# Substitutions in a minibinder against a GCN5 family acetyltransferase

Our target was a GCN5 family acetyltransferase from Pontibacillus.

Target sequence: MIERLQNNLPDVAKEIIELQKRSYPIEARLLGVKKLPPMADTAEQIENTNEMFFGYREENRLLGVIGCEELREVNVLARLAVHPDYLQQGIASRLLEHLLEEVPLPLEVMTGRSNTPAIELYEKYGFHYEGDSVMTEEGIELVRLVKT

Starting minibinder sequence: MSVSEIARRVFADPESAEEGFDYLMSQIEFYESLRRQGKPFDEERFRELRMVLFFVGRWSSNEKIRQKALKLARELR

Backbone model:
């Protein structure tokens, strides 16, 4: 059910964007904002990024996606999105487990402090806070978590 | 300037965001130059600057800065 996605293909990039359109409003609500910058992502940007994507599919439907970008001495978890109707079914855990098997450590992620479900998931898999937080103009406190 | 202050200027202060991002880029190029020459440099600071760059590309509400950050991050691979 988990597979590497060929995001360079337009139909796959569109699937990723459609999933993000469903999942990001939930995250925005958790963070107390109307919009998040990734909500402006386009299929063309997904086609052209060097990010590595893994997807969870059931019956050919993309229900979850995790994205990781390799920066020279660290891997960065760029996104983790699950279809809101399929939350609480272990999809995010399975995607993160798969990523941890596929890429070397250290692995880093930045998320909003009030995104408690994401932070609890990361901590369950051995991520810990590192560095100072950053406040965005919209009032989001961004925190960085690292697994080494 | 600390990495935390750079991030604050880029993320939280629209009046200084462009200048903060320009400074971020100049710091990254300085460290890239040292790395290419095989000279010693503060590896932790360089790593943190690159992480700020990546997260500017994901979280900045300034679309021009966000796109510049995404492009530069791709080039640094």
């Amino acid at each position: 059910m988990i597979e590497r996605l060929q995001n360079n293909l337009p139909d796959v990039a569109k699937e990723i964007i459609e999933l993000q359109k469903r999942s990001y409003p939930i995250e925005a609500r958790l963070l107390g904002v109307k919009k998040l910058p990734p909500m402006a992502d386009t299929a063309e940007q997904i086609e052209n990024t060097n990010e590595m994507f893994f997807g969870y599919r059931e019956e050919n439907r993309l229900l979850g996606v995790i994205g990781c970008e390799e920066l020279r001495e660290v891997n960065v978890l760029a996104r983790l999105a699950v279809h809101p109707d399929y939350l609480q079914q272990g999809i995010a855990s399975r995607l993160l487990e798969h990523l941890l098997e596929e890429v070397p450590l250290p692995l880093e992620v930045m998320t909003g402090r009030s995104n408690t479900p994401a932070i609890e998931l990361y901590e369950k898999y051995g991520f810990h806070y590192e560095g100072d937080s950053v406040m965005t103009e919209e009032g989001i406190e961004l925190v960085r978590l690292v697994k080494t | 300037m600390s990495v935390s202050e750079i991030a604050r200027r880029v993320f939280a202060d629209p009046e200084s965001a462009e200048e903060g991002f320009d400074y971020l880029m100049s710091q990254i190029e300085f460290y890239e130059s040292l790395r290419r020459q095989g000279k010693p440099f503060d590896e932790e600071r360089f790593r943190e600057l690159r992480m700020v760059l990546f997260f500017v590309g994901r979280w900045s509400s300034n679309e021009k800065i966000r796109q510049k950050a995404l492009k530069l991050a791709r080039e640094l691979r």

Every structure and every verdict on binding here came from computation, not from experiment.

## 1. Candidate M51I

We begin with M51I, in the binder's third helix, and computed binding went up. Methionine had rested against the target's Val76 and Glu108, whereas isoleucine met the target's Val74. A shorter, branched hydrophobic side chain may have fitted this strand surface more neatly. The candidate became the template, the design on which further substitutions were made.

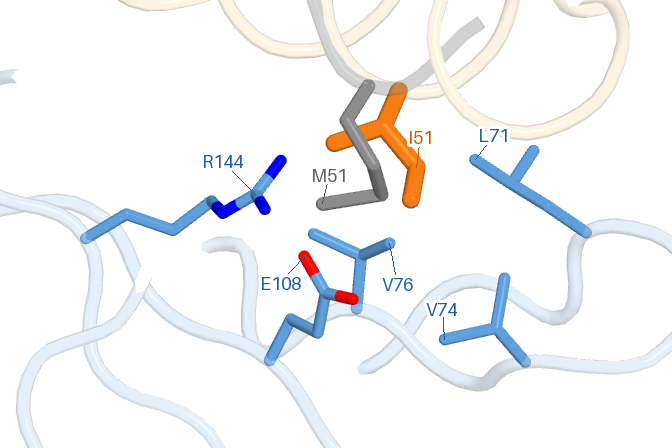
M51I, with the old side chain in gray, the new one in orange, and target residues including Val74, Val76 and Glu108 in blue. Here and below, any dashes link polar atoms that lie close in one sampled model; the description keeps to bonds found in a majority of the models.

## 2. Candidate R35W

R35W, in the second helix, ranked about the same as the template and was not kept. Arginine had leaned on the target's Arg72, putting like charges together. Tryptophan kept the contact without the repulsion, but the binder's Arg50 lost its hydrogen bond to that target residue's backbone. Perhaps the effects cancelled.

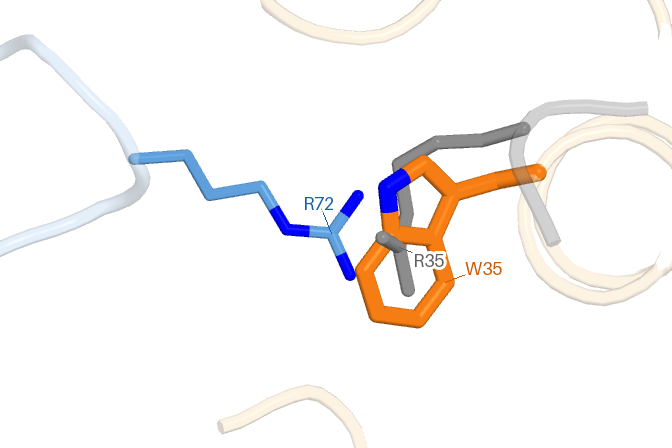
R35W beside the target's Arg72.

## 3. Candidate R74L

With R74L, in the fourth helix, computed binding went down, so the template stood. Arginine had donated a hydrogen bond to the backbone of the target's Asn48. Leucine, which has no side-chain donor, lay against the target's Thr49 instead. The binder's Arg50 also lost its bond to the target backbone, and new packing between binder Trp59 and target Thr111 apparently could not compensate.

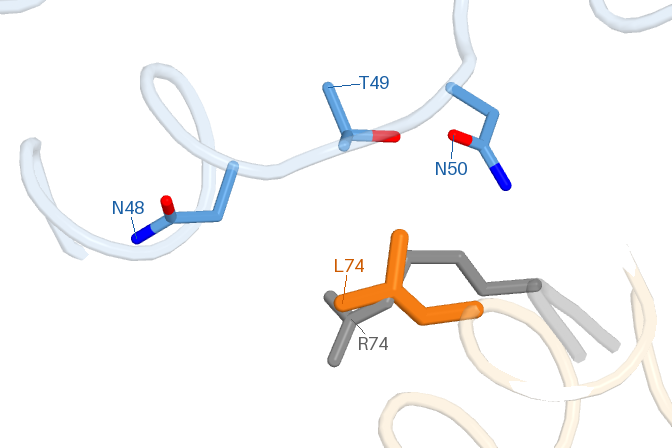
R74L with the target's Asn48, Thr49 and Asn50.

## 4. Candidate E32I

Back in the second helix, E32I left computed binding essentially unchanged and was set aside. Glutamate had formed a salt bridge with the target's Arg72, while isoleucine found no lasting partner. You might have expected a penalty, but that bridge seems to have been worth little, or was offset by new contact between binder Arg66 and target Pro37.

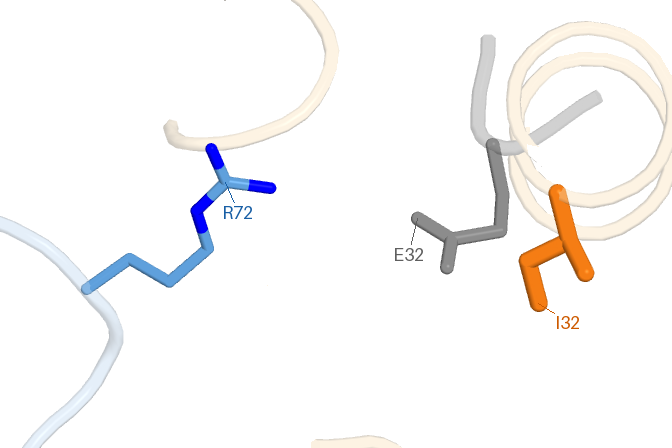
E32I and the target's Arg72.

## 5. Candidate F54D

F54D, in the third helix, gave a far poorer predicted binder and went no further. Phenylalanine had covered the target's Glu69, Leu71, Val76 and Ala78. With aspartate, the binder could not be placed reliably, so we have no new contacts to read. A short, negative side chain was plausibly ill suited to a largely hydrophobic patch bordered by glutamate.

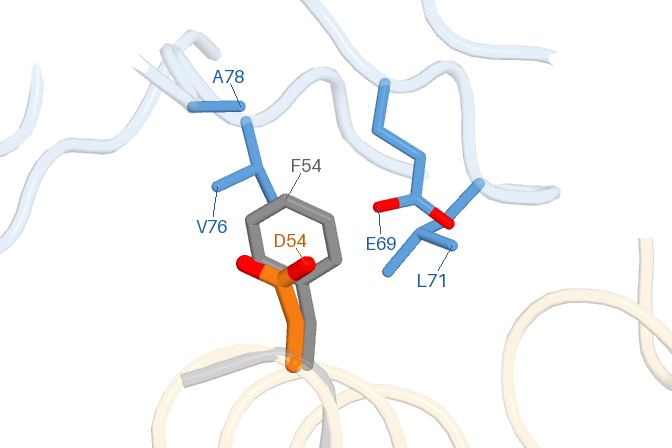
F54D with the target's Glu69, Leu71, Val76 and Ala78.

## 6. Candidate R58Y

One helical turn along, R58Y ranked worse, and the template kept its arginine. That side chain had made a salt bridge with the target's Asp41, hydrogen-bonded to its Tyr24 and rested on its Pro38, despite the nearby positive charge of target Arg79. Tyrosine instead bonded to the target's Glu51 and touched its Ala78. In this setting, the new contacts seemingly did not repay the loss of the old.

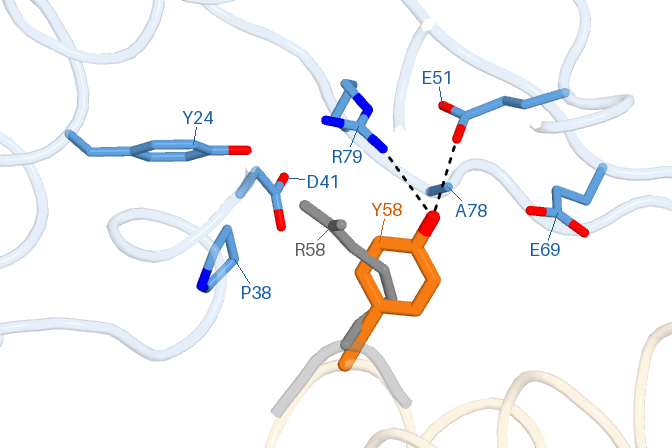
R58Y among target residues including Tyr24, Pro38, Asp41, Glu51 and Ala78.

## 7. Candidate R58V

At the same position, R58V sent computed binding down and was dropped. Valine only grazed the target's Pro37, Pro38 and Ala78, and arginine's links to target Tyr24 and Asp41 were gone. Being small and nonpolar, valine probably offered too little in exchange, even though it ended the repulsion with target Arg79.

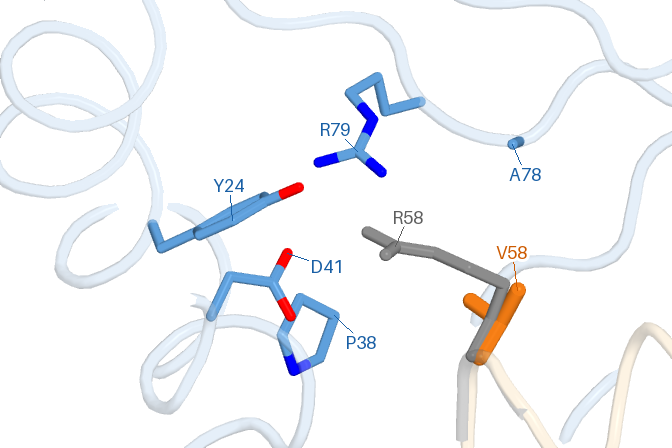
R58V with the target's Tyr24, Pro38, Asp41, Ala78 and Arg79.

## 8. Candidate F54R

F54R made a better predicted binder. Arginine gave up phenylalanine's contacts with the target's Val76 and Ala78, but still lay against its Leu71 and Glu69, now forming a salt bridge with the latter. Its long stem and flat, charged tip may have served both the hydrophobic and the acidic parts of this patch.

Elsewhere, the binder's Trp59 and Arg66 gained hydrogen bonds to the target backbone, at Met110 and Pro37 respectively, while binder Glu32 lost its salt bridge. The template now carried M51I+F54R.

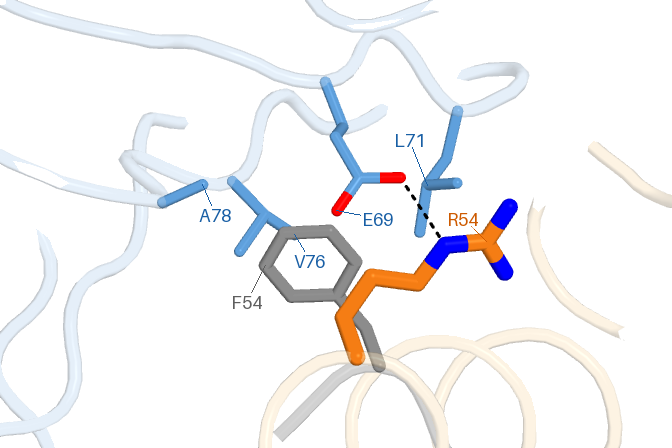
F54R beside the target's Glu69, Leu71, Val76 and Ala78.

## 9. Candidate R54K

R54K ranked far worse than the template and was discarded. Lysine kept the salt bridge to the target's Glu69, added one to its Glu51, and lay against its Val76 rather than Leu71. Those contacts hardly explain so large a fall. Losing target Leu71, which both phenylalanine and arginine had touched, may have mattered; positive charge alone was evidently not enough.

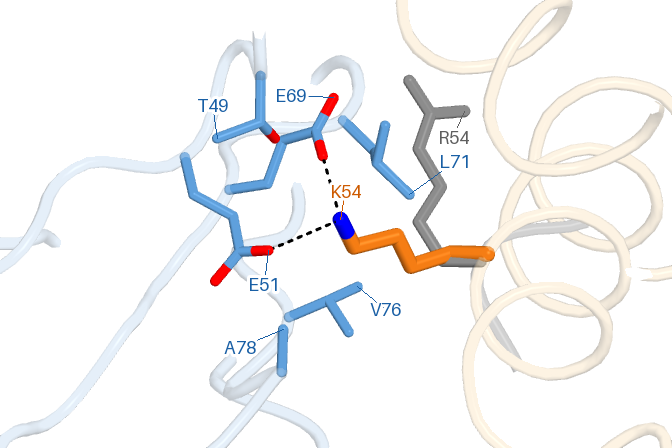
R54K among target residues including Glu51, Glu69, Leu71 and Val76.

## 10. Candidate R54N

With R54N, computed binding went down steeply, and Arg54 stayed in the template. No dependable arrangement of the complex emerged. We can only infer that asparagine, short and neutral, could reproduce neither arginine's packing against the target's Leu71 nor its charge pairing with target Glu69.

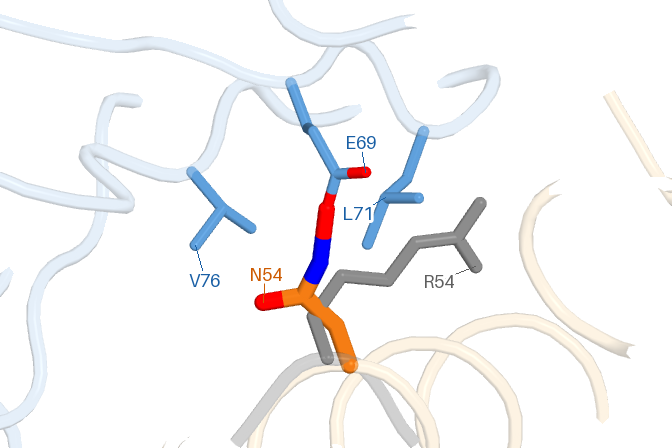
R54N with the target's Glu69, Leu71 and Val76.

## 11. Candidate E48D

E48D, earlier in the third helix, ranked level with the template and was not adopted. Glutamate had paired with the target's Arg144 while sitting near the like charge of its Glu108. The shorter aspartate merely brushed target Arg144. An attraction and a repulsion disappeared together, which may be why little changed.

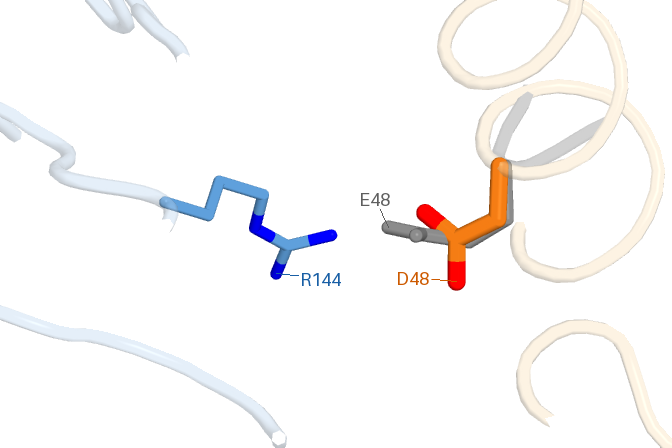
E48D near the target's Arg144.

## 12. Candidate S60Y

In the loop after the third helix, S60Y produced a poorer predicted binder, so serine remained. Both side chains only skimmed the target's Pro37, leaving the result without a local explanation. Farther off, binder Glu48 lost its salt bridge to target Arg144, and binder Arg47 gained one to target Glu130. The bulky ring may have disturbed how the binder sat.

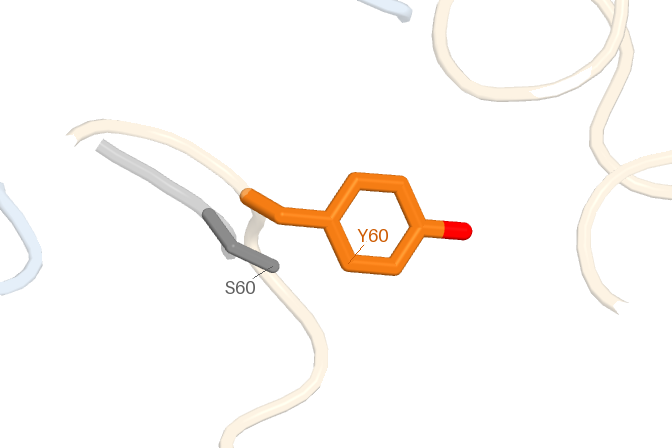
S60Y, with no target residue close enough to be drawn.

## 13. Candidate R58Y

R58Y came up again, now on the template carrying Arg54, and computed binding went up. Arginine had again engaged the target's Tyr24, Pro38 and Asp41, close to the like charge of its Arg79. Tyrosine hydrogen-bonded to target Glu69 and settled against target Val76, Ala78 and Met110. The whole binder shifted, bringing its Ala7 onto target Val134 and its Arg47 into a salt bridge with target Glu130.

Notice that only F54R separated this candidate from the sixth. Perhaps removing phenylalanine had freed the surface around the target's Val76 and Ala78 for another ring. The template became M51I+F54R+R58Y.

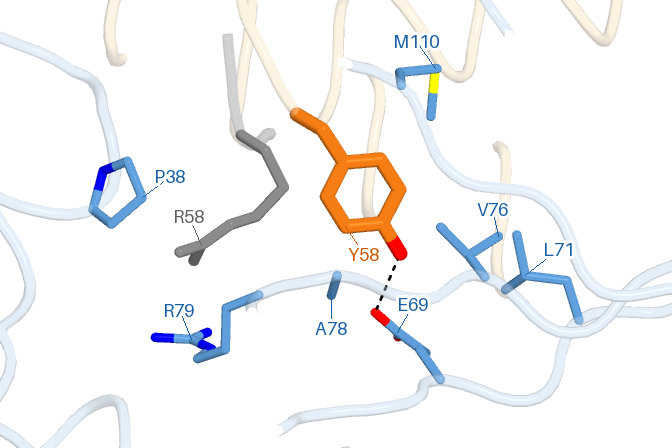
R58Y among target residues including Glu69, Val76, Ala78 and Met110.

## 14. Candidate Q67N

Computed binding held steady with Q67N, in the fourth helix, and the template was unchanged. Glutamine had made only glancing contact with the target's Gln45, and the shorter asparagine made none that persisted. There was presumably little here to lose.

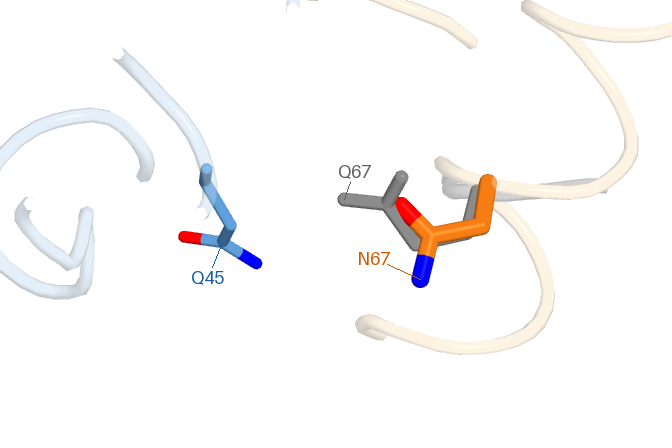
Q67N and the target's Gln45.

## 15. Candidate W59Y

W59Y, at the end of the third helix, ranked worse and was not retained. Like tryptophan, tyrosine contacted the target's Met110, Thr111 and Leu142 and hydrogen-bonded to the backbone of that methionine. It did not, however, reach the target's Leu31 and Leu36. That suggests the broader indole ring mattered because it spanned the whole hydrophobic site.

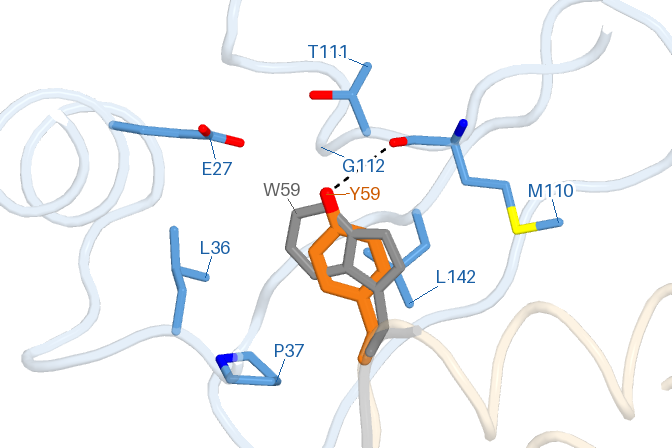
W59Y among target residues including Leu36, Met110, Thr111 and Leu142.

## 16. Candidate F55M

F55M, also in the third helix, was a comparable predicted binder, and the template kept phenylalanine. Methionine preserved the contacts with the target's Met110, Val134 and Leu142 but lost its Val143, while binder Trp59 picked up target Ile140. Hydrophobic bulk appeared to be sufficient here, with or without a ring.

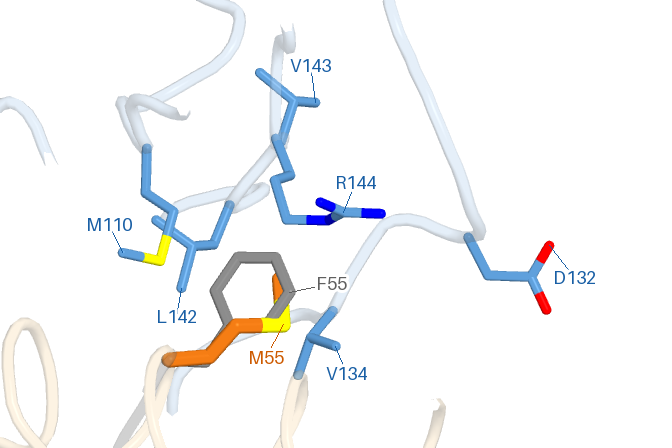
F55M with target residues including Met110, Val134, Leu142 and Val143.

## 17. Candidate R74H

R74H made no appreciable difference to the ranking and was left behind. In this template, the binder's Arg74 formed a salt bridge with the target's Glu69. Histidine hydrogen-bonded to the same glutamate and also touched target Leu71. Keeping a polar link may be what distinguished it from leucine, although leucine was tried on an earlier template.

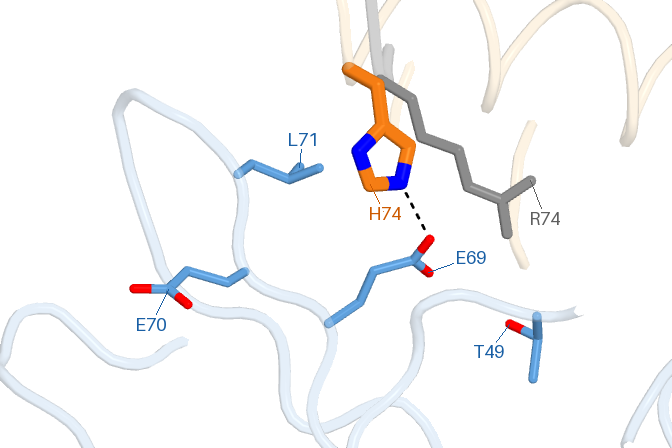
R74H with the target's Thr49, Glu69, Glu70 and Leu71.

## 18. Candidate F11L

F11L, in the first helix, ranked better and was carried forward. Leucine kept phenylalanine's contact with the target's Val134 and the main-chain hydrogen bond to its Glu137, but no longer reached its Thr136. Binder Pro14 regained contact with target Glu137, while the binder's Tyr58, Trp59 and Ser61 lost hydrogen bonds to the target's Glu69, Met110 and Glu138, respectively. These changes do not clearly account for the gain, though a smaller side chain may have let the binder settle more comfortably.

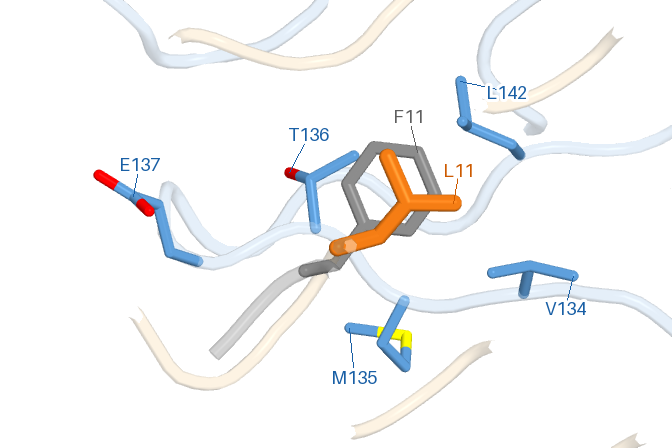
F11L beside target residues including Val134, Thr136 and Glu137.

## The final design and what this target favored

The best design overall carried F11L+M51I+F54R+R58Y. It ranked far better than the start, and its interface was predicted with confidence.

Final sequence: MSVSEIARRVLADPESAEEGFDYLMSQIEFYESLRRQGKPFDEERFRELRIVLRFVGYWSSNEKIRQKALKLARELR

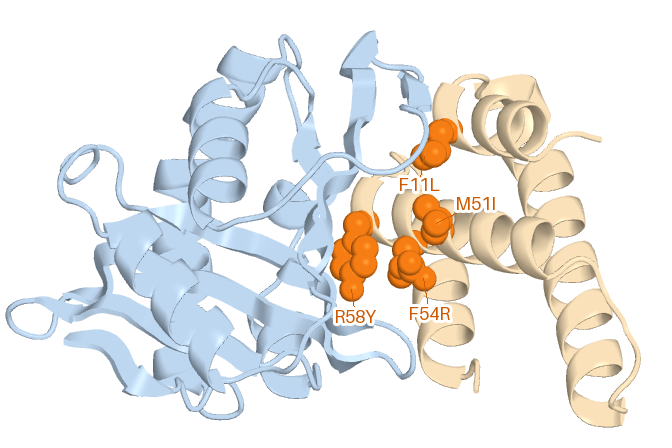
The whole final complex, with the target in pale blue, the binder in pale orange, and side chains that differ from the start as orange spheres.

So what should we take away? The predictions favored a third helix that laid hydrophobic side chains across the target's strands. At binder position 59, they preferred tryptophan to tyrosine, reaching from the target's Met110 and Leu142 to its Leu31 and Leu36. Binder position 55 accepted phenylalanine or methionine, and position 51 did better with isoleucine than methionine. On the first helix, leucine was preferred at position 11, against target Val134.

Binder position 54 was the most sensitive of those tested. Arginine ranked best, ending up against the target's Leu71 and Val74, with salt bridges to its Glu73 and Glu108. Tyrosine at binder position 58, covering target Val76, Ala78 and Met110, was favored only once that arginine was present, so the two positions are best considered together.

Around the edge, the substitutions at binder positions 32, 35, 48 and 67 mattered little, while position 74 appeared to need a side chain able to hydrogen-bond. The predictions argued against leucine there, valine at 58, tyrosine at 60 and, most strongly, aspartate, asparagine or lysine at 54.